How a minibinder meets a carbonic anhydrase: reading substitutions at the interface

The surface to picture is a mixed one. Part of it is oily, formed by the start of the target's chain and a nearby helix and loop; beside it runs a strand that shows both acidic and basic side chains. The target is a carbonic anhydrase from Actinoalloteichus, one of the enzymes that interconvert carbon dioxide and bicarbonate. The binder is a 92-residue helical minibinder. Everything here, structures and outcomes alike, is computed by a model and not measured at the bench, so whether any of these designs really binds is unknown.

Target sequence: MTVLGCADSRVPPEVLFDRGFGDLFTVRSAGEVLDDAVVGSIEYGVEHVGTPLVAILGHAQCGAVAAAIDTVNGEGHLEGDISSLVRDVEASVRATPADSDADAFLAACVATQARRVATMLLERSEIVRDAVEHHGVQVVTAVYELETGEVKRLD

Starting design: NKHIDWKNATVSELDEHLVLSNRAMRNLRRLMKLLEKEDTKDGRRFIRKMRRALSFREMLRILIRFRRRNPDSPPEIQRAMERLQEALEDIV

Backbone model:
């Protein structure tokens, strides 16, 4: 399995899936954000490692999602390349239905980000899209809950 | 126990694993809450070790040792330990 997870040290895919050495092809970025290196790494997992399953793994209480909420609300300032990373997550925040419960809204934004990343992966990568359409590769989304240790599929 | 070839894992195999792992984590959370309420030295050590565990096999080992050291645990805690052990044995 190829996994795109968060860089957050609390969410190591190998521990969550109770894995030994070399069983997973793991890619990690803050907020599961795509760039050319992340997309290229997933393409390598699909084409050269030959994994038929790609998982986008979000997590509860994601700092990148929380930072994006703050910037959408006009409460945060980010500089450097961090601002471009968070800007992609802001689109997911804006696409999430409003909720007066802040914890529920954060959880909904986390789910929206994971789903949107899966959609964007297929839009950005002809290799991954072709593998899904013609070679039996599947892309799935899931969220890890830090407080419970449970993983839920979003699809 | 079913051994998944994770390199070639299917969605069905992923979902089967998640059912088992989520059940184990729910049972662990229940036991940890009971041990927090009881607040014994051995209970606090168990909670610390479980938070640091890196596999379900390690969690099972920690649980078996804890049960040997605590044969007179309250009935509610004994039942929670039995449920967790069963869930972990289904995974490992």
């Amino acid at each position: 399995m190829t996994v795109l997870g968060c860089a957050d040290s609390r969410v190591p895919p190998e521990v969550l899936f109770d894995r030994g050495f070399g069983d997973l092809f793991t890619v990690r970025s803050a907020g599961e954000v795509l760039d050319d290196a992340v997309v290229g790494s997933i393409e390598y997992g699909v084409e050269h490692v030959g994994t038929p399953l790609v998982a986008i793994l979000g997590h509860a209480q994601c700092g990148a999602v929380a930072a994006a909420i703050d910037t959408v609300n006009g409460e945060g300032h980010l500089e450097g390349d961090i601002s471009s990373l968070v800007r992609d997550v802001e689109a997911s925040v804006r696409a999430t239905p409003a909720d007066s419960d802040a914890d529920a809204f954060l959880a909904a934004c986390v789910a929206t980000q994971a789903r949107r990343v899966a959609t964007m992966l297929l839009e950005r990568s002809e290799i991954v899209r072709d593998a899904v359409e013609h070679h039996g590769v599947q892309v799935v989304t899931a969220v890890y809950e830090l407080e419970t240790g449970e993983v839920k599929r979003l699809d | 126990n079913k051994h998944i070839d994770w390199k070639n894992a299917t969605v069905s195999e992923l979902d089967e694993h998640l059912v088992l792992s989520n059940r184990a984590m729910r049972n662990l959370r229940r036991l940890m809450k009971l041990l927090e309420k009881e607040d014994t030295k051995d209970g606090r050590r168990f909670i610390r070790k479980m938070r640091r565990a890196l596999s379900f096999r390690e969690m099972l080992r920690i649980l078996i040792r804890f049960r040997r050291r605590n044969p007179d645990s309250p009935p509610e805690i004994q039942r929670a330990m039995e449920r967790l052990q069963e869930a972990l044995e289904d995974i490992v």

In the starting model, the binder's first loop and first helix do most of the work. Its Trp6 sits among the target's Met1, Phe17, Arg19, Asp23 and Leu24, and its Lys7 holds Met1 and Val49. Further along, the binder's Asp15 pairs with the target's Arg153, and its Arg26 and Arg29 pair with the target's Glu150. This design is the first current lead. What happens as its residues change?

1. Take A9M, in the binder's first loop. The old Ala9 makes only light contact with the target's Pro52 and Leu53. Should we worry that a longer side chain here might wreck binding?
Prediction: Yes, binding is expected to worsen, and the current lead stays. Met9 still touches Pro52 and Leu53 only lightly, and adds an equally light touch on Met1. A likely reading is that the added bulk must be accommodated without earning any firm contact.

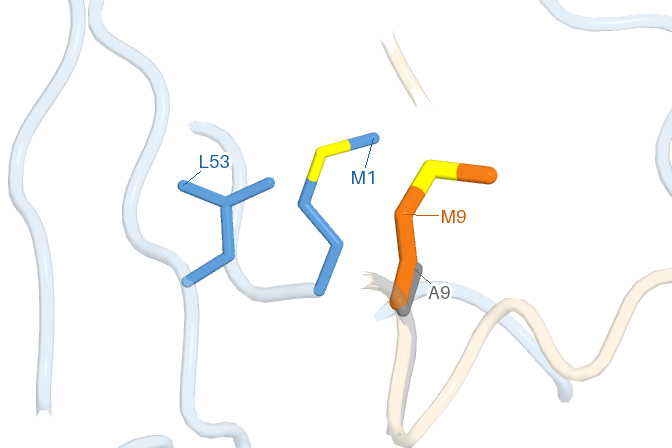
A9M in the binder's first loop, with the old side chain in gray, the new one in orange and the target's Met1 and Leu53 in blue. Dashes in these pictures mark polar contacts in a single prediction; the text follows the consensus of the predictions, so the two can differ.

2. Now N22D, on the first helix. The binder's Asn22 lies against the target's Glu150, and its side chain hydrogen-bonds to the backbone of Val151. Is such a small substitution likely to be harmful to binding?
Prediction: Yes, likely very harmful; the current lead stays. Asp22 loses that hydrogen bond and sets a negative charge close to the negative Glu150. Repulsion between like charges is the probable cause. A new hydrogen bond from the binder's Trp6 to the backbone of the target's Phe17 does not make up for it.

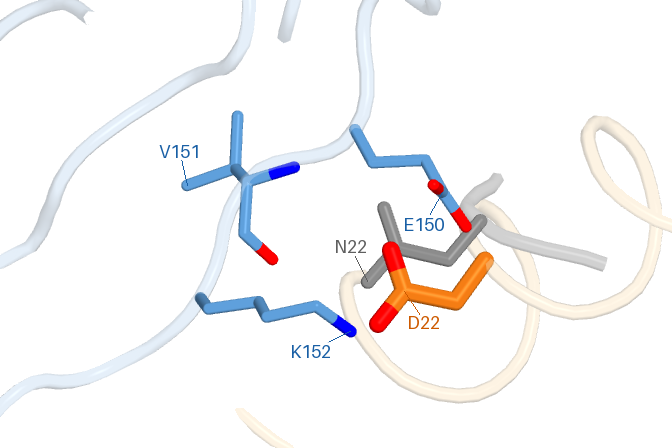
N22D on the first helix, beside the target's Glu150, Val151 and Lys152.

3. The next candidate carries four substitutions: H17F, R29Y, L54G and R83E. The binder's His17 packs against the target's Phe17; Arg29 rests on Thr148 and pairs with Glu150; Leu54 lightly touches Val15 and Asp18; Arg83 has no steady contact. What's the verdict on the set?
Prediction: Favourable, with improved binding. All four are carried forward in a new current lead. The binder's Phe17 now packs on the target's Phe17 and Asp18, while Tyr29 gives up the salt bridge and covers Glu147, Thr148 and Gly149. Gly54 keeps a faint touch on Asp18, and Glu83 touches nothing steadily. More aromatic contact may contribute, but this trial cannot divide the credit.

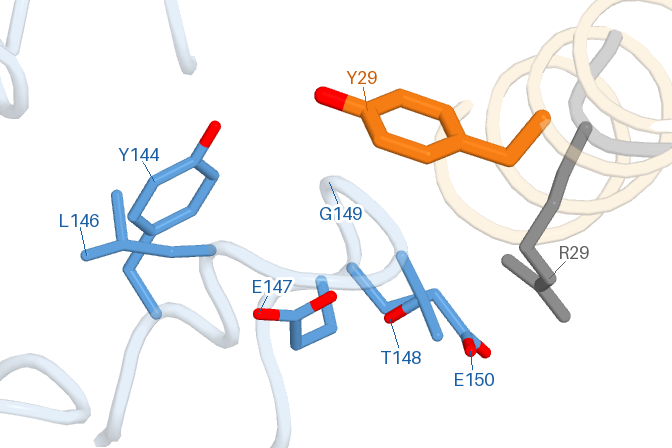
R29Y on the first helix, with the target's Tyr144, Leu146, Glu147, Thr148, Gly149 and Glu150.

4. Four more come together: L18K, N22R, R26F and S55A. In the current lead, the binder's Leu18 packs on the target's Val151, Asn22 holds Glu150 and the Val151 backbone, Arg26 forms a salt bridge with Glu150, and Ser55 lightly touches Asp18. Should we be worried about changing them all at once?
Prediction: Yes, binding is expected to worsen greatly, and the current lead stays. The model no longer places this candidate reliably on the target, so there are no new contacts to read. The set removes an oily contact and a salt bridge together, which may be too much to lose, though no single substitution can be blamed.

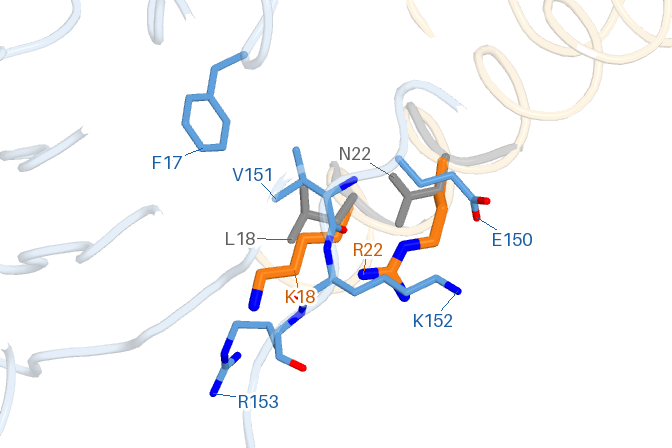
L18K and N22R laid onto the earlier design's pose, near the target's Phe17, Glu150, Val151, Lys152 and Arg153.

5. Consider Y29R alone, which restores the starting residue at this position. Tyr29 packs on the target's Glu147, Thr148 and Gly149. Is swapping it for a charged side chain likely to be harmful?
Prediction: No, likely neutral; the current lead stays. Arg29 packs on Thr148 and regains its salt bridge with Glu150. It seems that aromatic contact and charge pairing are worth about the same here, which also suggests that R29Y added little to the earlier gain.

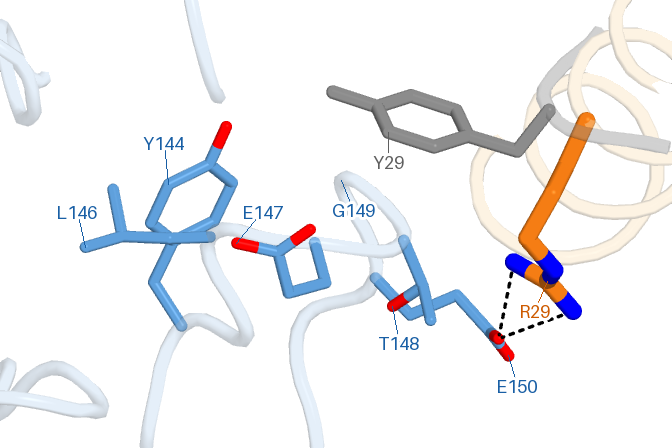
Y29R on the first helix, with the target's Tyr144, Leu146, Glu147, Thr148, Gly149 and Glu150.

6. Further along the same helix is M32R. The old Met32 has no steady contact with the target. What's the verdict on putting a long, charged side chain there?
Prediction: Favourable: binding is expected to improve, and M32R is carried forward in a new current lead. The side chain of Arg32 hydrogen-bonds to the backbone of the target's Glu147, although Tyr29 loses its packing on Gly149. The likely reason is that a polar group now reaches a polar partner where an oily one had none.

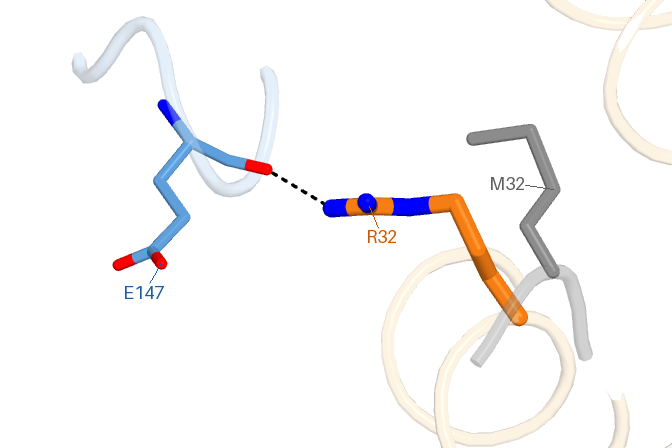
M32R on the first helix, near the target's Glu147.

7. This candidate combines K2E, L14A, D15E and R26Y. The binder's Lys2 has no steady contact, Leu14 packs on the target's Phe17 and Leu53, Asp15 forms a salt bridge with Arg153, and Arg26 forms one with Glu150. Might this set wreck binding?
Prediction: Yes, binding is expected to worsen greatly; the current lead stays. Again the model finds no reliable placement. Shrinking Leu14 and removing the charge of Arg26 would both be expected to cost contact, but the trial does not separate them, and D15E at least keeps its negative charge.

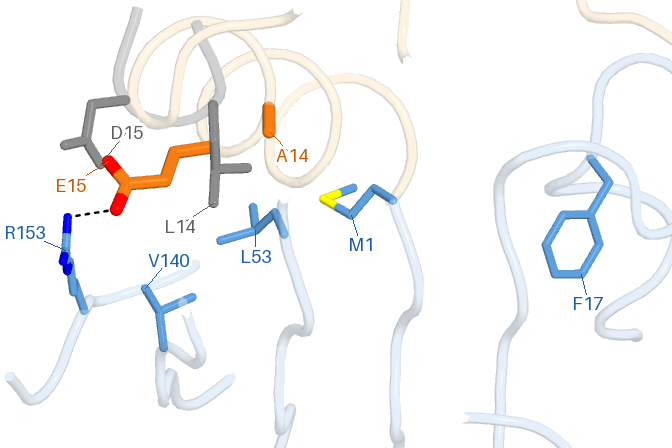
L14A and D15E on the first helix, with the target's Met1, Phe17, Leu53, Val140 and Arg153.

8. Back in the first loop, N8Q lengthens a polar side chain by one carbon. Asn8 lightly touches the target's Gly50 and Pro52. Is the substitution likely to be harmful?
Prediction: No, likely neutral, and the current lead stays. The side chain of Gln8 does gain a hydrogen bond to the backbone of Gly50, yet the predicted outcome hardly moves. Perhaps the bond merely replaces one with water.

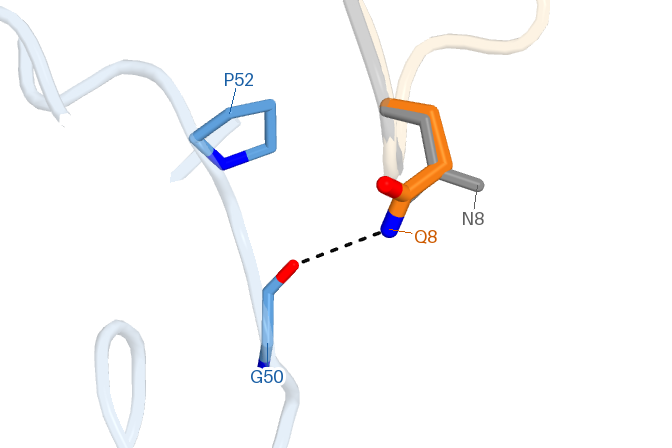
N8Q in the first loop, near the target's Gly50 and Pro52.

9. K41A sits on the second helix, where Lys41 has no steady contact with the target. What's the verdict on trimming it?
Prediction: Neutral. Binding is expected to be unchanged, and the current lead stays. Ala41 makes no steady contact either, so the interface has little reason to notice.

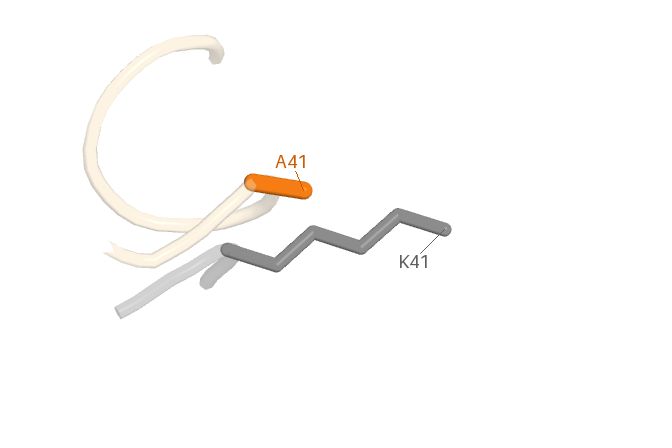
K41A on the second helix, with no target residue close enough to be drawn.

10. Another group of four: K2R, K7N, R26N and Y29H. Lys2 touches nothing steadily. The binder's Lys7 bonds backbone to backbone with the target's Met1, while its side chain hydrogen-bonds to the backbone of Val49 and packs there. Arg26 pairs with Glu150, and Tyr29 packs on Glu147 and Thr148. Should this mixture worry us?
Prediction: Yes, binding is expected to worsen; the current lead stays. Asn7 keeps only scattered light touches, and Asn26 only grazes Thr148 and Glu150. His29 keeps its packing and adds a side-chain hydrogen bond to the backbone of Glu147, while Arg2 remains without steady contact. The shorter, uncharged residues at 7 and 26 are the likelier culprits, but they were not tested apart.

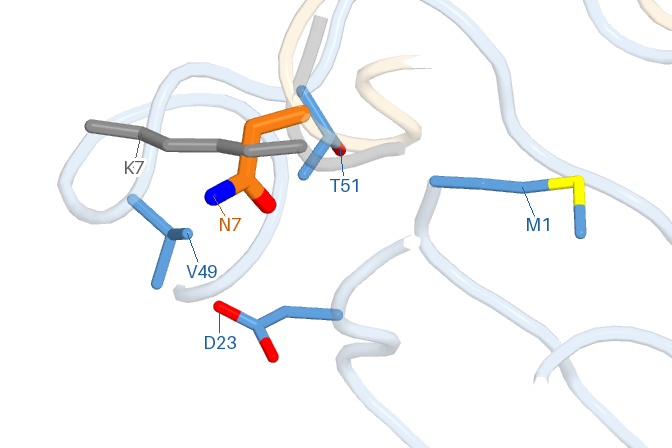
K7N in the first loop, with the target's Met1, Asp23, Val49 and Thr51.

11. V11L enlarges an oily side chain on the first helix. Val11 packs on the target's Gln138. Is it likely to be harmful?
Prediction: No, likely neutral, and the current lead stays. Leu11 packs on Gln138, Val140 and Arg153, a wider spread that brings no predicted gain. The contacts alone do not say why.

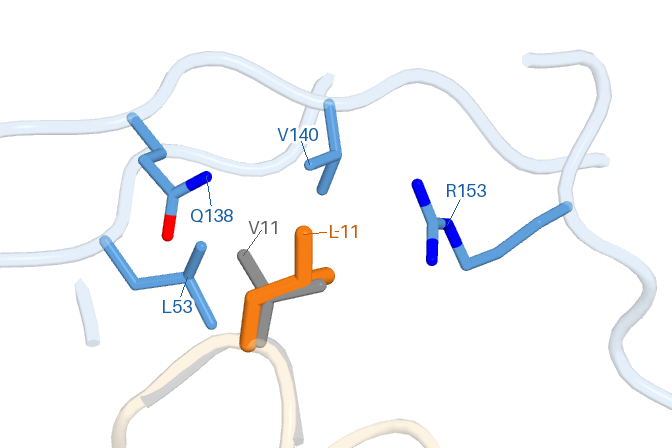
V11L on the first helix, with the target's Leu53, Gln138, Val140 and Arg153.

12. F17I swaps an aromatic ring for a smaller oily side chain. The binder's Phe17 packs on the target's Phe17 and Asp18. What's the verdict?
Prediction: Unfavourable, with weaker binding expected; the current lead stays. Ile17 makes no steady contact, and the backbone bond between the binder's Lys7 and the target's Met1 disappears too. The smaller side chain probably cannot replace the ring's contact.

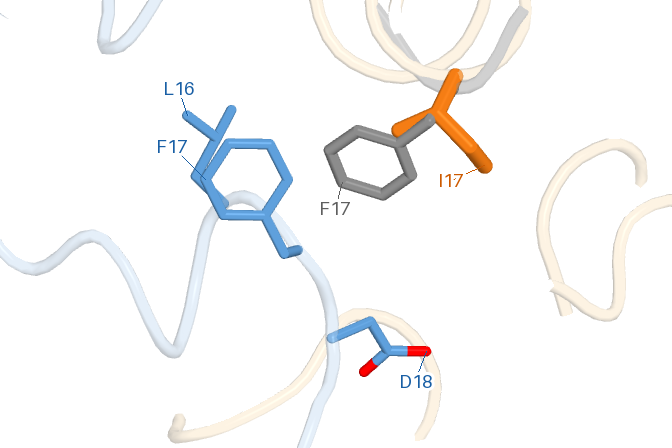
F17I on the first helix, with the target's Leu16, Phe17 and Asp18.

13. Here K2E, N8H, L18G and N22W arrive together. Lys2 has no steady contact, Asn8 lightly touches Gly50 and Pro52, Leu18 packs on Val151, and Asn22 holds Glu150 and the Val151 backbone. Could this set wreck binding?
Prediction: Yes, binding is expected to worsen greatly, and the current lead stays. No reliable placement emerges. Gly18 has no side chain to pack, and Trp22 is far bulkier than Asn22; either could matter, and the trial cannot say which.

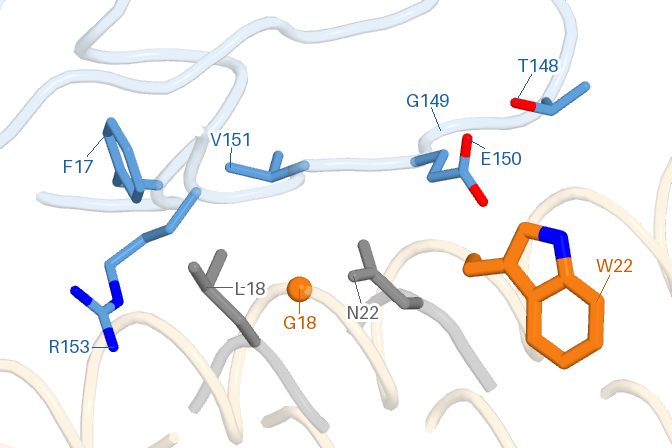
N22W and L18G on the first helix, with the target's Phe17, Thr148, Gly149, Glu150, Val151 and Arg153.

14. F17K returns to the binder's Phe17, which packs on the target's Phe17 and Asp18. Lysine brings a positive charge towards a negative Asp18. Is it likely to be harmful?
Prediction: Yes, likely harmful; the current lead stays. Lys17 makes no steady contact, not even with Asp18. Elsewhere, the binder's Trp6 loses its packing on Arg19, and Phe56 loses its backbone hydrogen bond to Asp18. A flexible charged chain seems a poor substitute for an aromatic ring beside the target's Phe17.

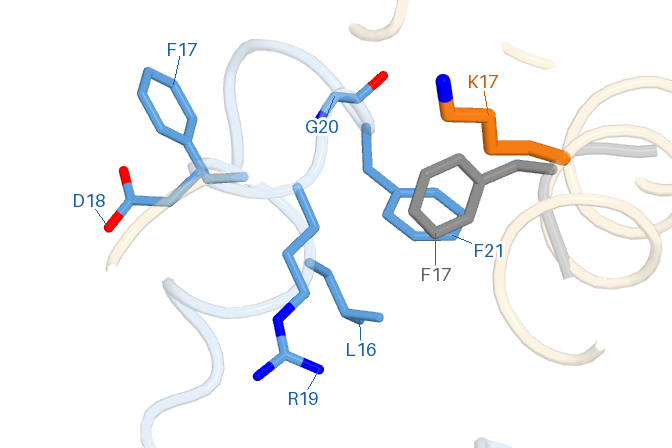
F17K on the first helix, with the target's Leu16, Phe17, Asp18, Arg19, Gly20 and Phe21.

15. This candidate joins K2R, L18F, N22S and Y29R. Lys2 has no steady contact, Leu18 packs on Val151, Asn22 holds Glu150 and the Val151 backbone, and Tyr29 packs on Glu147 and Thr148. What's the verdict?
Prediction: Unfavourable, with much weaker binding expected; the current lead stays. Yet Phe18 packs more widely, on Phe17, Ala142, Val151 and Arg153, and Ser22 keeps both of Asn22's contacts. Arg29 holds only Thr148, Arg2 still touches nothing steadily, and Arg32 loses its hydrogen bond to Glu147. Those losses look too modest for so large a drop, so the contacts leave it largely unexplained.

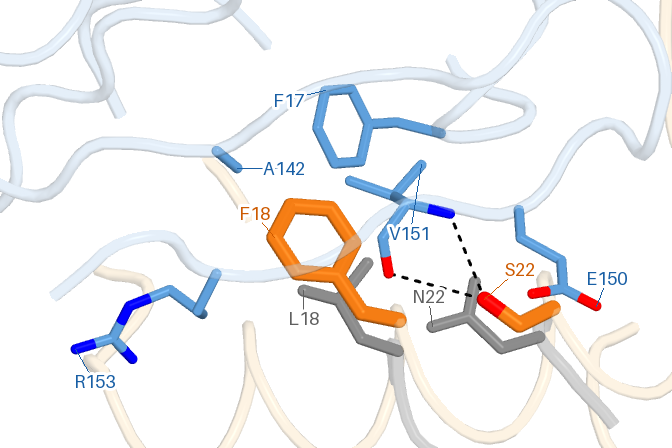
L18F and N22S on the first helix, with the target's Phe17, Ala142, Glu150, Val151 and Arg153.

16. Last, F56Y on the third helix adds a hydroxyl group to a ring. Phe56 packs on the target's Asp18 and hydrogen-bonds to it through its backbone. Should we worry?
Prediction: No, it seems to leave binding alone, and the current lead stays. Tyr56 keeps both contacts, as might be expected when the ring is retained and the bond comes from the backbone.

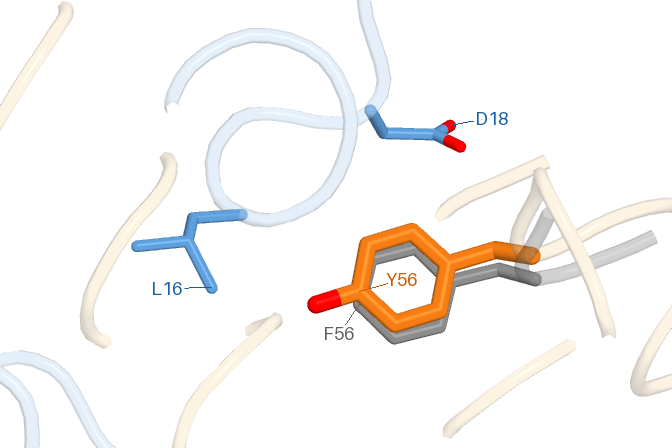
F56Y on the third helix, with the target's Leu16 and Asp18.

The best design overall is therefore the one carrying H17F, R29Y, L54G, R83E and M32R, predicted to bind better than the starting design.

Final design: NKHIDWKNATVSELDEFLVLSNRAMRNLYRLRKLLEKEDTKDGRRFIRKMRRAGSFREMLRILIRFRRRNPDSPPEIQRAMEELQEALEDIV

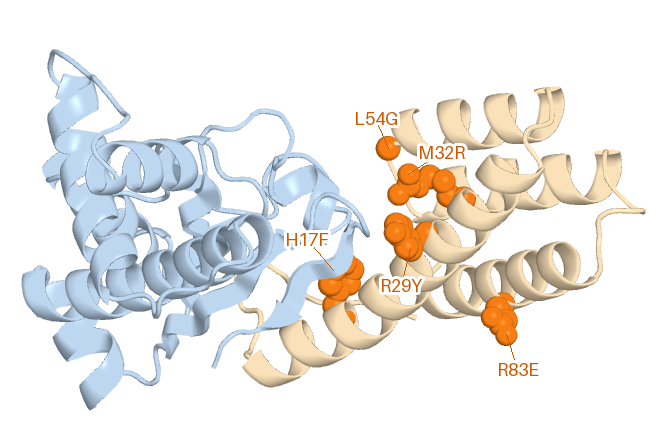
The whole final complex, with the target in pale blue, the binder in pale orange and the side chains that differ from the start as orange spheres.

What does this target want from a binder? The predictions favor an aromatic side chain at binder position 17, against the target's Phe17 and Asp18: both Ile and Lys do worse than Phe there. They favor Arg over Met at 32, where it can reach the backbone of Glu147. At 22 they favor a neutral side chain that can hydrogen-bond beside Glu150, and warn clearly against Asp; Arg, Trp and Ser appear there only in failing groups, so their own effects stay open. At 9, small Ala is preferred to Met.

Other positions carry contacts but were tested only in company. Keeping oily Leu at 14 and 18, negative Asp at 15, and positive Lys at 7 and Arg at 26 is the cautious choice, not a proven need. Positions 8, 11, 41 and 56 each tolerate the one single substitution tried, and 29 accepts Tyr or Arg about equally. The broader lesson is to match charge and shape to the target's neighbouring residues, to avoid negative charge near Glu150, and not to assume that extra contacts mean stronger predicted binding.